# Tuning an antibody Fv against uridylate kinase

The target is uridylate kinase from an unclassified Methylobacterium.

Target sequence: MTTILKIGGSLAADSDRRSALLADVAAGLHGRCVVVPGGGAYADAVRAAQIHEGFDDAEAHRRALAAMGRMAADFCSIEPRLARSPAPWAENIDTSWVWDPTNLQVGDPDIPETWDVTSDSLALWLALRMRAARCVLVKSADASSQEDADGLAQSGLMDAAFPAFAARYEGSIAIWGPTRNVTLRQRVVV

Starting Fv, with each chain numbered sequentially: VH: EVQLQQSGPELVKPGASVKVSCKASGYTFTFRTMYWVKQSHGKSLEWIGYIIDFLAYASYNQKFKGKATLTVDKSSSTAFMHLNSLTSEDSAVYYCARGLTPYQRALAYWGQGTSVTVSS VL: DIVLTQSPASLAVSLGQRATISCKASQSLFKHGINRLNWYQQKPGQPPKLLIYAASHLQSAIPARFSGSGSGTDFTLNIHPVQEEDAATYYCQQSRSVRLTFGGGTKLEIK

Modelled complex:
């Protein structure tokens, strides 16, 4: 069973928590994982460049995918037992990987090229593509146990498209905050 | 250049429904989020909701849940807002607007506005 | 919801002088390296017109006499020198969240 584990870029400010989580993945404590890196400071640089240079949102989205790829390289430097994969759906089911999504720059019919779709939504897209049993989003802020996916997008904890991708994905969704973990959705038993 | 053309003014009776259209044209027809905004006479602007046109996903201000329904027709590049069960409190100018980016959400492109007047 | 408080509610300024409009947010608007506060001008019968985005960035085709400043929770729109066509209502708007909120407006009149 595969877990998609998205590690938010803001966890760079909590480097101990991030390193421990990557080590846990490498040690198999969460089973087979595919780690989705947030763009972090690399994505922030794309936002700043967009203001100065004026390129459109499609170009910004493509640069943000490369920003996630840069963060994937950083994760593998932090935890050398993990390697990057551009196509974790084609990799050995027994092995955990860090996803490098840069090749999505060629486009995908199911992925809008806008800032409404960032690493949170891409984690769910990947979870759907891989038929993962679970998608976990690790955030630097706690989620309210009272909010659904739309409420989390409206509060800004998740990107604006997250609820649409959550509706397509059938596995479980959990949000791990610094002090509280929330189950947004349990997997529906067939 | 992005242009947003809204449907014309509506004068309706209480309890009726209206459907406001917003047709987008211009160079950038790529994926976008359309915002809808209400302005009552002499008052500030109030966000109604947004719709992500590629995903046909709409999200609403709680005040407008049940009142407004947002849809899109991608083939015609037209967004729609349906207002039901109209009362005098719904009399306002309604705008569609598009932002620069989702993180900036500075509304750079506005429709001309659609006046909805609810009177008996 | 993020509350935006504009002051003053109305302002009368002589031609050629400086108009200063304040917007105060109930929480910081800084997110992902950007202060997410925007300014609009609205004339009667017209939609709002974007003047300033990201607190201080001038929108295309807006005259340089408009400027924005501030960070966090405190923001300012300046118009100098004020011209007759600047008579309008000015709104601040936060875009830190998808739940957009607007200030109550400041009406600028030319003496």
């Amino acid at each position: 069973m595969t877990t998609i584990l998205k590690i938010g870029g803001s966890l760079a400010a909590d480097s101990d928590r991030r390193s421990a989580l990557l080590a846990d993945v490498a040690a198999g404590l969460h089973g087979r994982c595919v780690v989705v890196p947030g763009g972090g400071a690399y994505a922030d640089a794309v936002r700043a460049a967009q203001i100065h240079e004026g390129f459109d949102d499609a170009e910004a989205h493509r640069r943000a995918l490369a920003a996630m790829g840069r963060m994937a390289a950083d994760f593998c430097s932090i935890e050398p037992r993990l390697a990057r994969s551009p196509a974790p759906w084609a990799e050995n089911i027994d092995t955990s990987w860090v996803w490098d999504p840069t090749n999505l720059q060629v486009g995908d019919p199911d992925i809008p090229e806008t800032w409404d779709v960032t690493s949170d939504s891409l984690a769910l897209w990947l979870a759907l593509r891989m038929r993962a049993a679970r998608c976990v989003l690790v955030k630097s802020a706690d989620a309210s146990s009272q909010e659904d996916a739309d409420g989390l997008a409206q509060s800004g904890l998740m990107d604006a498209a997250f609820p649409a991708f959550a509706a397509r994905y059938e596995g479980s969704i959990a949000i791990w905050g610094p002090t509280r973990n929330v189950t947004l959705r349990q997997r529906v038993v067939v | 250049e992005v242009q947003l053309q809204q449907s014309g003014p509506e004068l309706v009776k209480p309890g009726a429904s209206v459907k406001v259209s917003c047709k987008a044209s211009g160079y950038t027809f790529t994926f976008r989020t359309m915002y809808w905004v209400k302005q009552s006479h002499g008052k500030s602007l109030e966000w109604i909701g947004y719709i992500i046109d590629f995903l046909a996903y709409a999200s609403y201000n709680q005040k407008f849940k049940g009142k407004a329904t947002l849809t899109v027709d991608k083939s015609s590049s037209t967004a729609f807002m349906h207002l039901n069960s109209l009362t005098s409190e719904d009399s306002a100018v309604y705008y569609c607007a598009r932002g620069l980016t989702p993180y900036q959400r500075a509304l750079a492109y506005w429709g001309q506005g659609t006046s909805v007047t609810v009177s008996s | 919801d993020i509350v935006l408080t504009q002051s003053p509610a109305s302002l009368a300024v002589s031609l050629g002088q400086r108009a200063t409009i304040s917007c105060k947010a109930s929480q910081s608007l800084f997110k992902h390296g950007i202060n997410r506060l925007n300014w609009y001008q609205q004339k009667p019968g017209q939609p709002p017109k974007l003047l300033i985005y990201a607190a201080s960035h001038l929108q295309s085709a807006i005259p340089a006499r408009f400027s924005g400043s501030g960070s966090g929770t405190d923001f300012t729109l300046n118009i100098h020198p004020v011209q007759e066509e600047d008579a309008a209502t000015y709104y601040c708007q936060q875009s830190r969240s998808v739940r957009l909120t607007f200030g109550g407006g400041t009406k600028l009149e030319i003496k």

Every structure and effect here comes from comparing computer predictions of the interface, and nothing has been measured.

## Step 1: heavy T33K, L100Y and Y103M

Given heavy T33K, L100Y and Y103M, predicted binding drops sharply. In the starting design, heavy T33 in CDR-H1 hydrogen-bonds to target D116. In CDR-H3, Y103 rests against target W115, while L100 has no lasting partner.

The variant cannot be placed reliably, so its new contacts are unknown. Losing the short hydroxyl, losing the ring or adding bulk at position 100 could each contribute. The starting design remains the current lead.

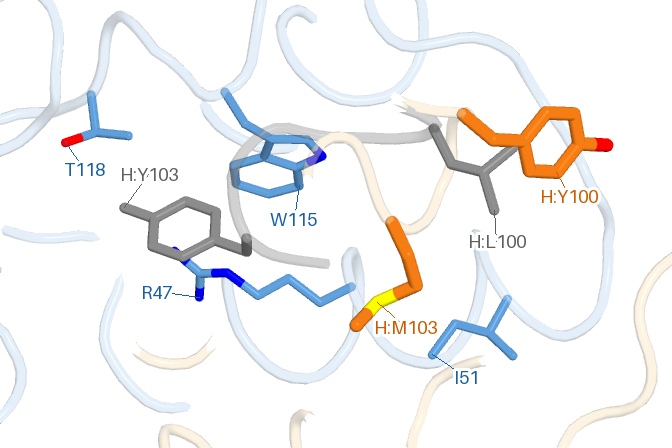
Heavy Y103M and L100Y laid onto the earlier pose near target R47, I51 and W115, with old side chains gray, new ones orange and target residues blue. Throughout, dashed lines are the polar contacts of just the one model drawn; a bond that most other predictions lack is treated as absent in the text.

## Step 2: heavy L55Y, L100K and Q104V

Heavy L55Y, L100K and Q104V may leave the binder about as potent as the current lead. Heavy L55 in CDR-H2 lies against target P112, A161 and A164. Tyrosine keeps P112 and A164, trades A161 for F165 and hydrogen-bonds to the backbone of target D110, so a ring seems to fit this nonpolar patch.

Heavy K100 finds no partner, and V104 gives up the glutamine's faint contact with target I51. Heavy Y103 gains a hydrogen bond to the target R47 backbone, while heavy Y50 loses its bond to the target A160 backbone. Gains and losses may cancel, and the swaps are dropped.

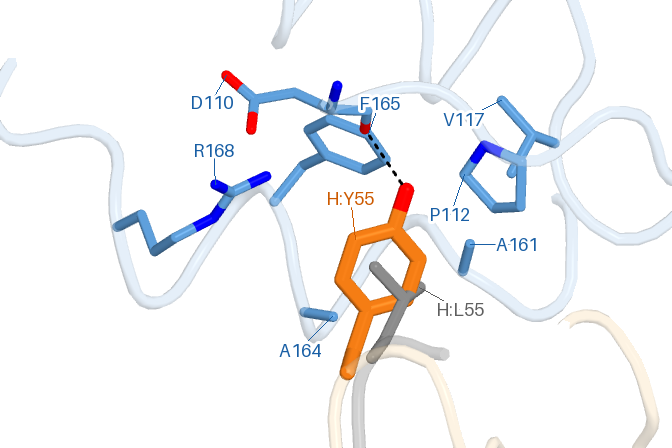
Heavy L55Y among target D110, P112, A161, A164 and F165.

## Step 3: heavy Y50N and Y57G, light I34V

The predicted consequence of heavy Y50N, heavy Y57G and light I34V is greatly weakened binding. In CDR-H2, heavy Y50 hydrogen-bonds to the target A160 backbone, and Y57 bonds to target D150 while leaning on P163 and A164. Light I34 in CDR-L1 touches target R47 and I51.

Each swap shrinks a contacting side chain, and no trustworthy complex emerges. The blame cannot be divided, and none is kept.

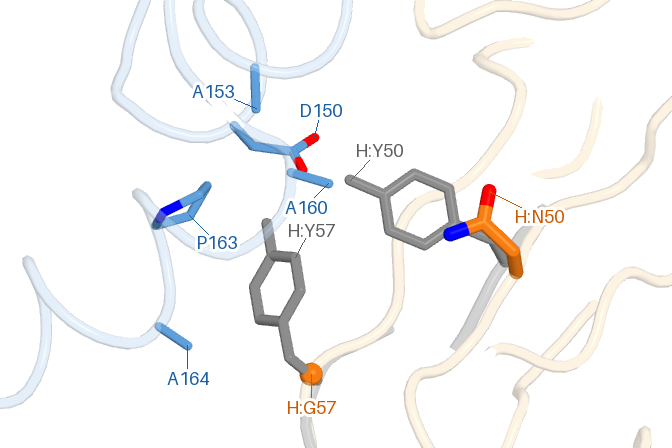
Heavy Y57G and Y50N laid onto the earlier pose beside target D150, A160, P163 and A164.

## Step 4: light R36S and Y53N

In the light R36S and Y53N variant, the modelled hold on the target is essentially unchanged. Light R36 in CDR-L1 sits near target R47, positive charge beside positive charge. Serine removes that pairing but adds no contact, and framework position 53 stays out of steady contact with either side chain. The repulsion may simply be mild. The current lead stands.

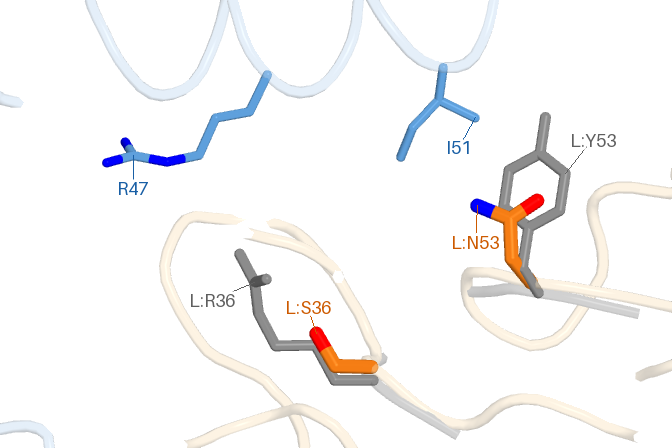
Light R36S and Y53N near target R47 and I51.

## Step 5: heavy Y57S

With heavy Y57S alone, predicted binding falls steeply, and the model finds no dependable placement. Serine keeps a hydroxyl, but is probably too short to reach target D150, and it has no ring to cover P163 and A164. This lone swap shows how much the predicted complex depends on the tyrosine, which stays.

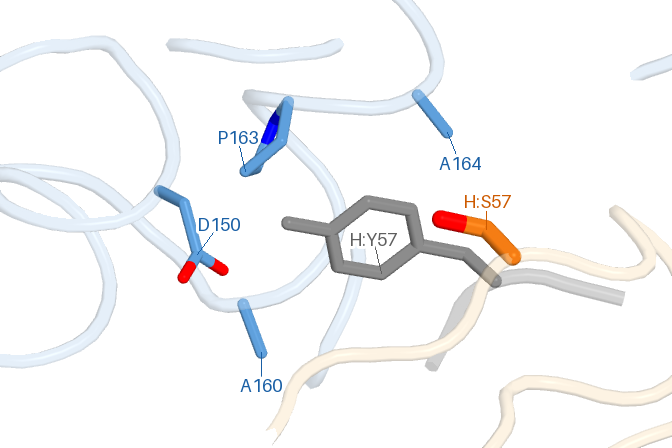
Heavy Y57S beside target D150, P163 and A164.

## Step 6: heavy Y57R and Y103Q

Heavy Y57R and Y103Q may make the binder far less potent than the current lead. Arginine could in principle pair with target D150, but it is a flexible substitute for the ring against P163 and A164. Glutamine at heavy 103 also removes the aromatic contact with target W115. The binding geometry becomes too uncertain to read, and both swaps are discarded.

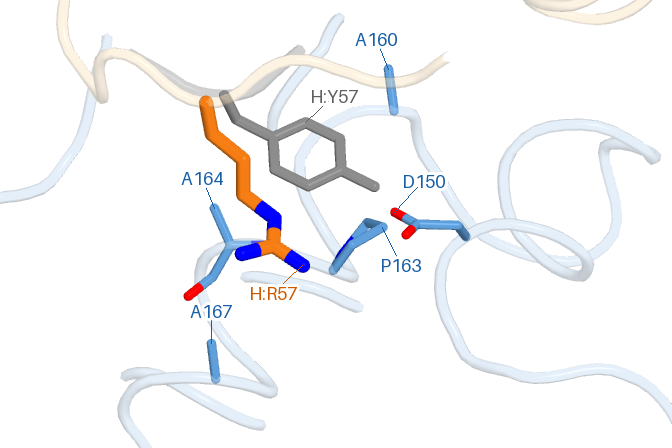
Heavy Y57R near target D150, P163 and A164.

## Step 7: heavy Y57T, light H32K

The expected result of heavy Y57T and light H32K is much weaker binding, with no settled complex. Threonine, like serine, likely lacks the reach for target D150. In CDR-L1, light H32 rests against target R47, where lysine would add a like charge. Losing the tyrosine could be explanation enough, so the lysine's share is unknown. Neither is kept.

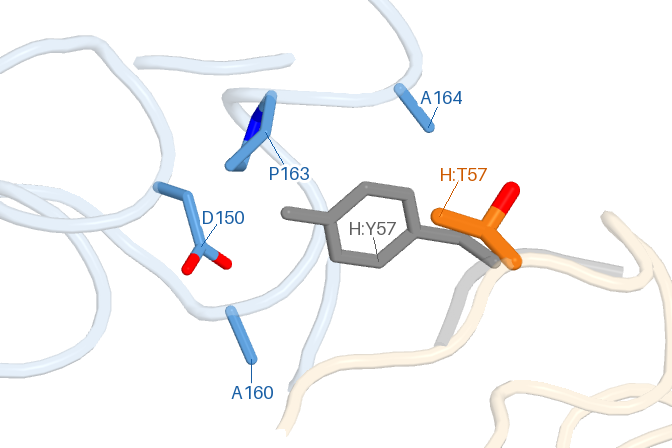
Heavy Y57T laid onto the earlier pose near target D150, P163 and A164.

## Step 8: heavy Y57E

In the heavy Y57E variant, the predicted hold is far weaker, again without a reliable placement. Glutamate would bring a negative charge toward target D150 and cover P163 and A164 poorly. Since neutral serine also fails, the missing tyrosine is a likelier common cause than charge. The starting design is still the current lead.

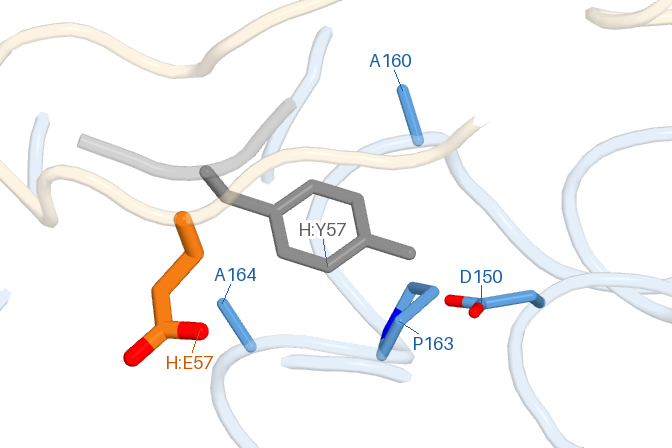
Heavy Y57E beside target D150, P163 and A164.

## Step 9: heavy F54H and Y103F

Given heavy F54H and Y103F, predicted binding rises. Heavy F54 in CDR-H2 lies against target D110 and P112. Histidine keeps a flat ring and adds polar nitrogens, hydrogen-bonding to the backbone of target P109 in the same loop.

Heavy 103, without its hydroxyl, moves from target W115 to I51, a natural nonpolar partner on a helix. Heavy T101 also comes against target D56. Either swap could drive the gain, and both enter the current lead.

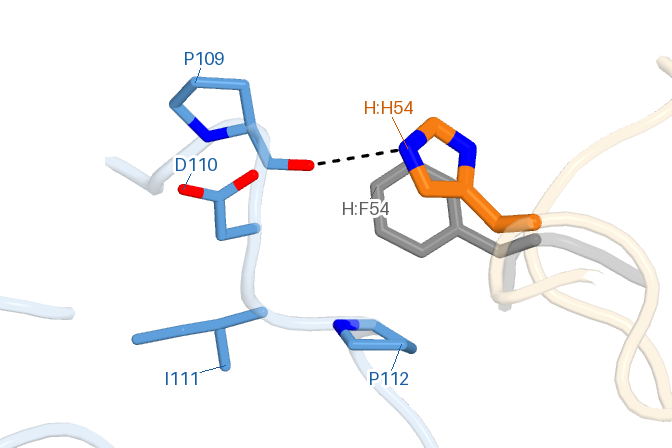
Heavy F54H along target P109, D110, I111 and P112.

## Step 10: heavy P102I

Heavy P102I may render the binder more potent than the current lead. The CDR-H3 proline now sits against target Q50. Isoleucine touches target G54, and its backbone hydrogen-bonds to Q50. Replacing proline frees a backbone NH and loosens the loop's geometry, which plausibly lets it settle more closely.

Heavy T101 exchanges its target D56 contact for a backbone-to-backbone bond with D57. Heavy Q104 bonds to target D116, and light S97 to the target Q154 backbone. Light K31 loses its bond to target G156, and light I34 leaves target I51. The predicted gain belongs to this one swap, which is carried forward.

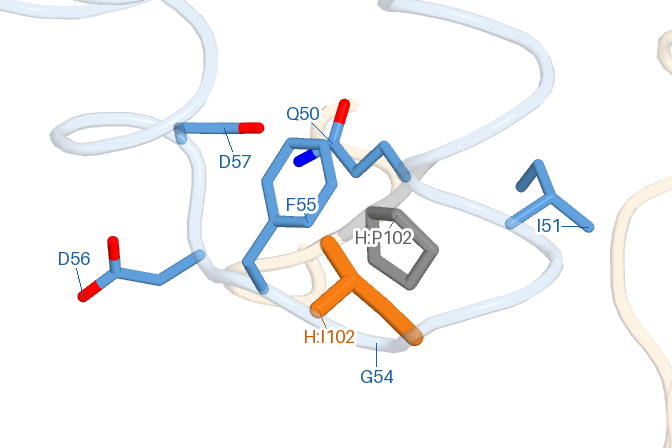
Heavy P102I near target Q50, G54, D56 and D57.

## Step 11: heavy R32Y and I52L

The computed consequence of heavy R32Y and I52L is severely weakened binding. Heavy R32 in CDR-H1 forms a salt bridge with target D57, which tyrosine does not replace. In CDR-H2, leucine at 52 touches target A161 just as isoleucine does.

CDR-H3 loses its newly gained hydrogen bonds to target Q50, D57 and D116, settling for looser contacts with Q50 and D56 and a bond from heavy Q104 to D57. This suggests that R32 helps hold that arrangement together. Both swaps are dropped.

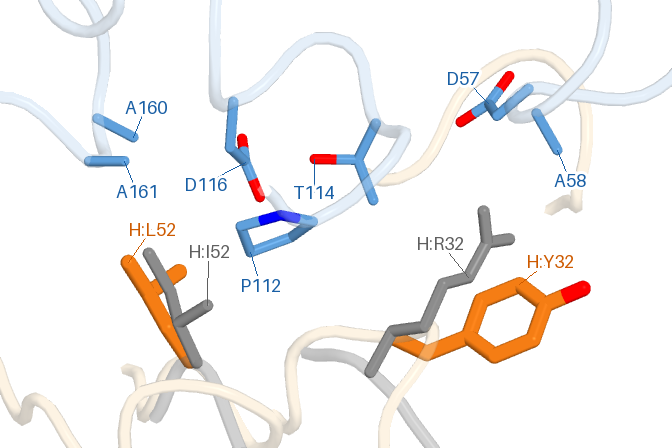
Heavy I52L and R32Y with target D57, D116, A160 and A161.

## Step 12: heavy R32K and L100A, light Y53G

In the heavy R32K, heavy L100A and light Y53G variant, the modelled hold is weaker. Lysine keeps the charge but not the salt bridge to target D57, so arginine's reach and shape may matter. Heavy 100 only grazes D57 before and after.

Light Y53, which now rests on target I51, loses that contact as glycine, though light I34 regains it. Heavy I102 still touches target Q50 but loses its backbone bond. With several plausible causes, the current lead stays.

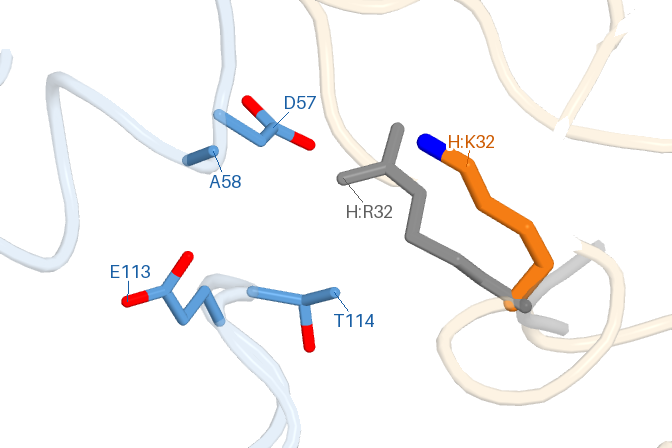
Heavy R32K near target D57, E113 and T114.

## Step 13: heavy F31R, I52L and L55F

With heavy F31R, I52L and L55F, predicted binding improves. Heavy F31 in CDR-H1 has no stable partner in the current lead. Arginine reaches the target loop, lying along P112 and hydrogen-bonding to the backbone of D108 and I111, a good use of its long, donor-rich side chain.

Heavy F55 covers target P112, A164 and F165 as leucine does, and L52 keeps target A161. Light H32 gains a bond to target D44 and light I34 returns to I51, while light S97 loses its bond to Q154.

R31 makes the clearest new contacts, but its effect is not isolated. All three swaps join the current lead, and the tolerance of I52L here points to R32Y as the likelier problem in step 11.

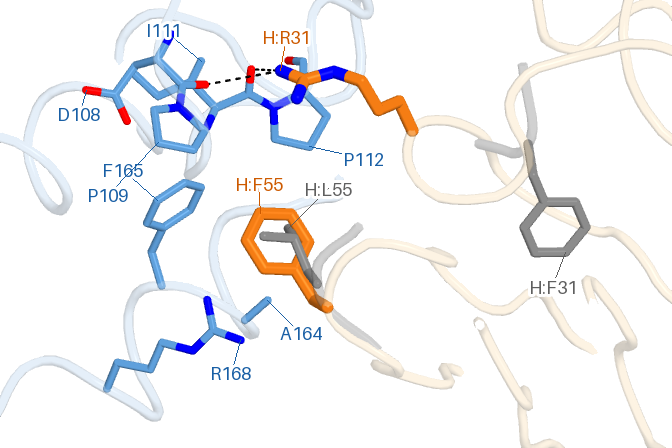
Heavy L55F and F31R with target D108, I111, P112, A164 and F165.

## Step 14: light R36Y

Light R36Y may leave the binder roughly as potent as the current lead. Tyrosine removes the like charge beside target R47 but only brushes that residue. Light H32 shifts its hydrogen bond from target D44 to R47 while still touching D44. As in step 4, relieving the repulsion brings no clear predicted gain, and arginine stays.

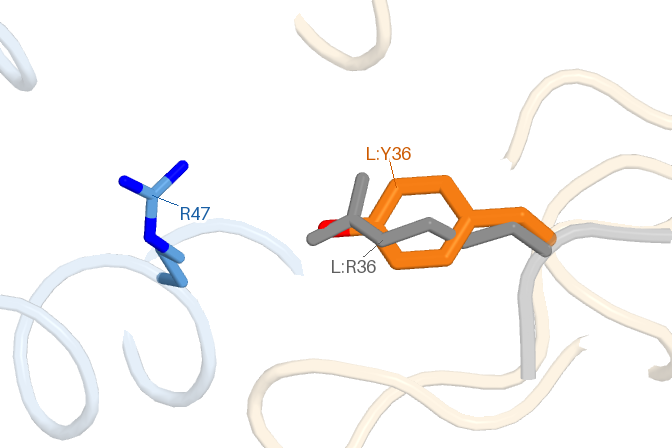
Light R36Y beside target R47.

## Step 15: heavy Y57I and Q104K

The predicted consequence of heavy Y57I and Q104K is far weaker binding. Isoleucine keeps target A164 but loses P163 and the hydrogen bond to D150. Heavy K104 looks well suited: it stays against target W115, bonds to its backbone and turns glutamine's hydrogen bond with D116 into a salt bridge. However, heavy R105 loses its own bridge to D116.

Heavy R31 gains a salt bridge to target E113 but loses its I111 bond, heavy F55 adds target V117 and A161, and heavy I102 loses its Q50 bond. Earlier steps make the missing tyrosine the main suspect. Neither swap is kept.

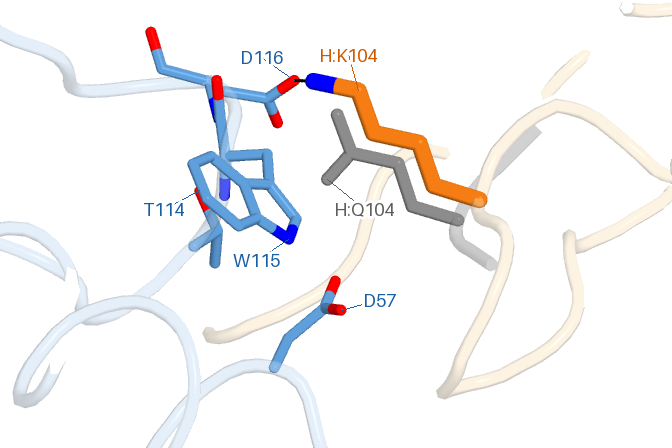
Heavy Q104K near target T114, W115 and D116.

## Step 16: heavy T101I, light R36H and S97A

In the heavy T101I, light R36H and light S97A variant, the predicted hold is weaker. Heavy I101 rests against target D56 instead of making threonine's backbone bond with D57, and heavy I102 slips from a bond to simple contact with target Q50. The bulkier side chain may displace CDR-H3.

Light H36 has no firm partner, and light A97 in CDR-L3 merely skims target Q154 and S155. Heavy W47 meets target Q154 and light K31 bonds to the target G156 backbone, apparently without making up the loss. The swaps are dropped.

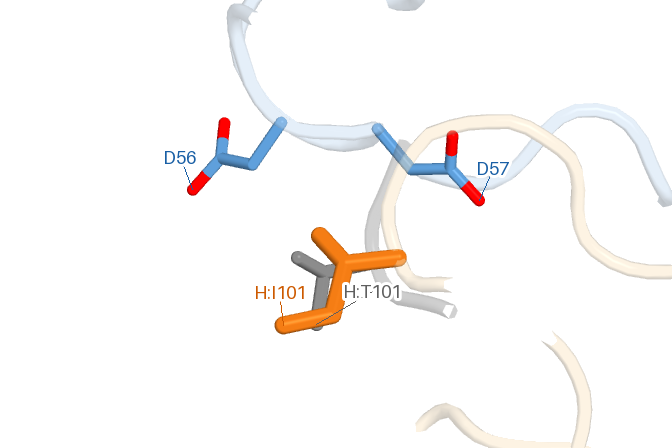
Heavy T101I beside target D56 and D57.

## What the predictions favor

The best design is the lead from step 13, carrying heavy F31R, I52L, F54H, L55F, P102I and Y103F with the light chain unchanged. Its interface is confidently modelled, and it is predicted to bind far better than the start.

Final Fv: VH: EVQLQQSGPELVKPGASVKVSCKASGYTFTRRTMYWVKQSHGKSLEWIGYILDHFAYASYNQKFKGKATLTVDKSSSTAFMHLNSLTSEDSAVYYCARGLTIFQRALAYWGQGTSVTVSS VL: DIVLTQSPASLAVSLGQRATISCKASQSLFKHGINRLNWYQQKPGQPPKLLIYAASHLQSAIPARFSGSGSGTDFTLNIHPVQEEDAATYYCQQSRSVRLTFGGGTKLEIK

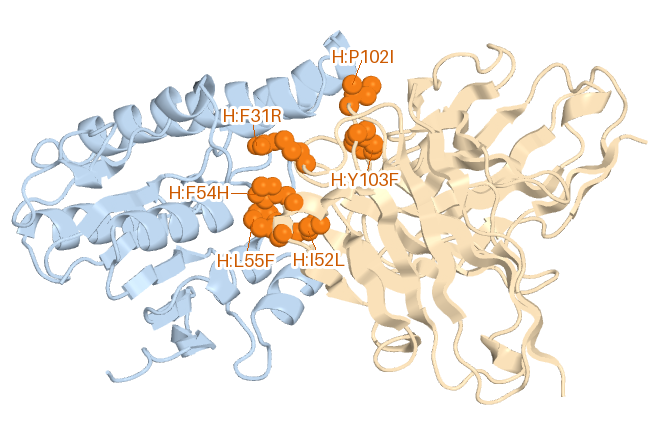
The whole final complex, with the target pale blue, the binder pale orange and the side chains that differ from the start as orange spheres.

Above all, the predictions favor tyrosine at heavy 57, with a hydroxyl for target D150 and a ring for P163 and A164. Nearby, heavy S59, the heavy Y60 backbone and light R99 hydrogen-bond to target Q154. The nonpolar patch of target P112, A161, A164 and F165 suits leucine or isoleucine at heavy 52 and leucine or an aromatic ring at heavy 55.

The backbone of the target's D108 to I111 loop suits hydrogen-bonding side chains such as heavy R31 and H54, although both arrived with other swaps. Target D116 takes polar or positive partners in heavy T33, Q104 and R105. In CDR-H3, the favored arrangement has T101 and I102 making backbone bonds to target D57 and Q50, with F103 against I51. Light H32 and I34 cover the same helix around target D44, R47 and I51.

The predictions argue against replacing heavy Y57 or restoring proline at heavy 102 and, less directly, against replacing heavy R32 or enlarging heavy T101. Removing the charge at light 36 offers little predicted benefit, and new contacts elsewhere did not rescue any variant that lost the backbone bonds of CDR-H3.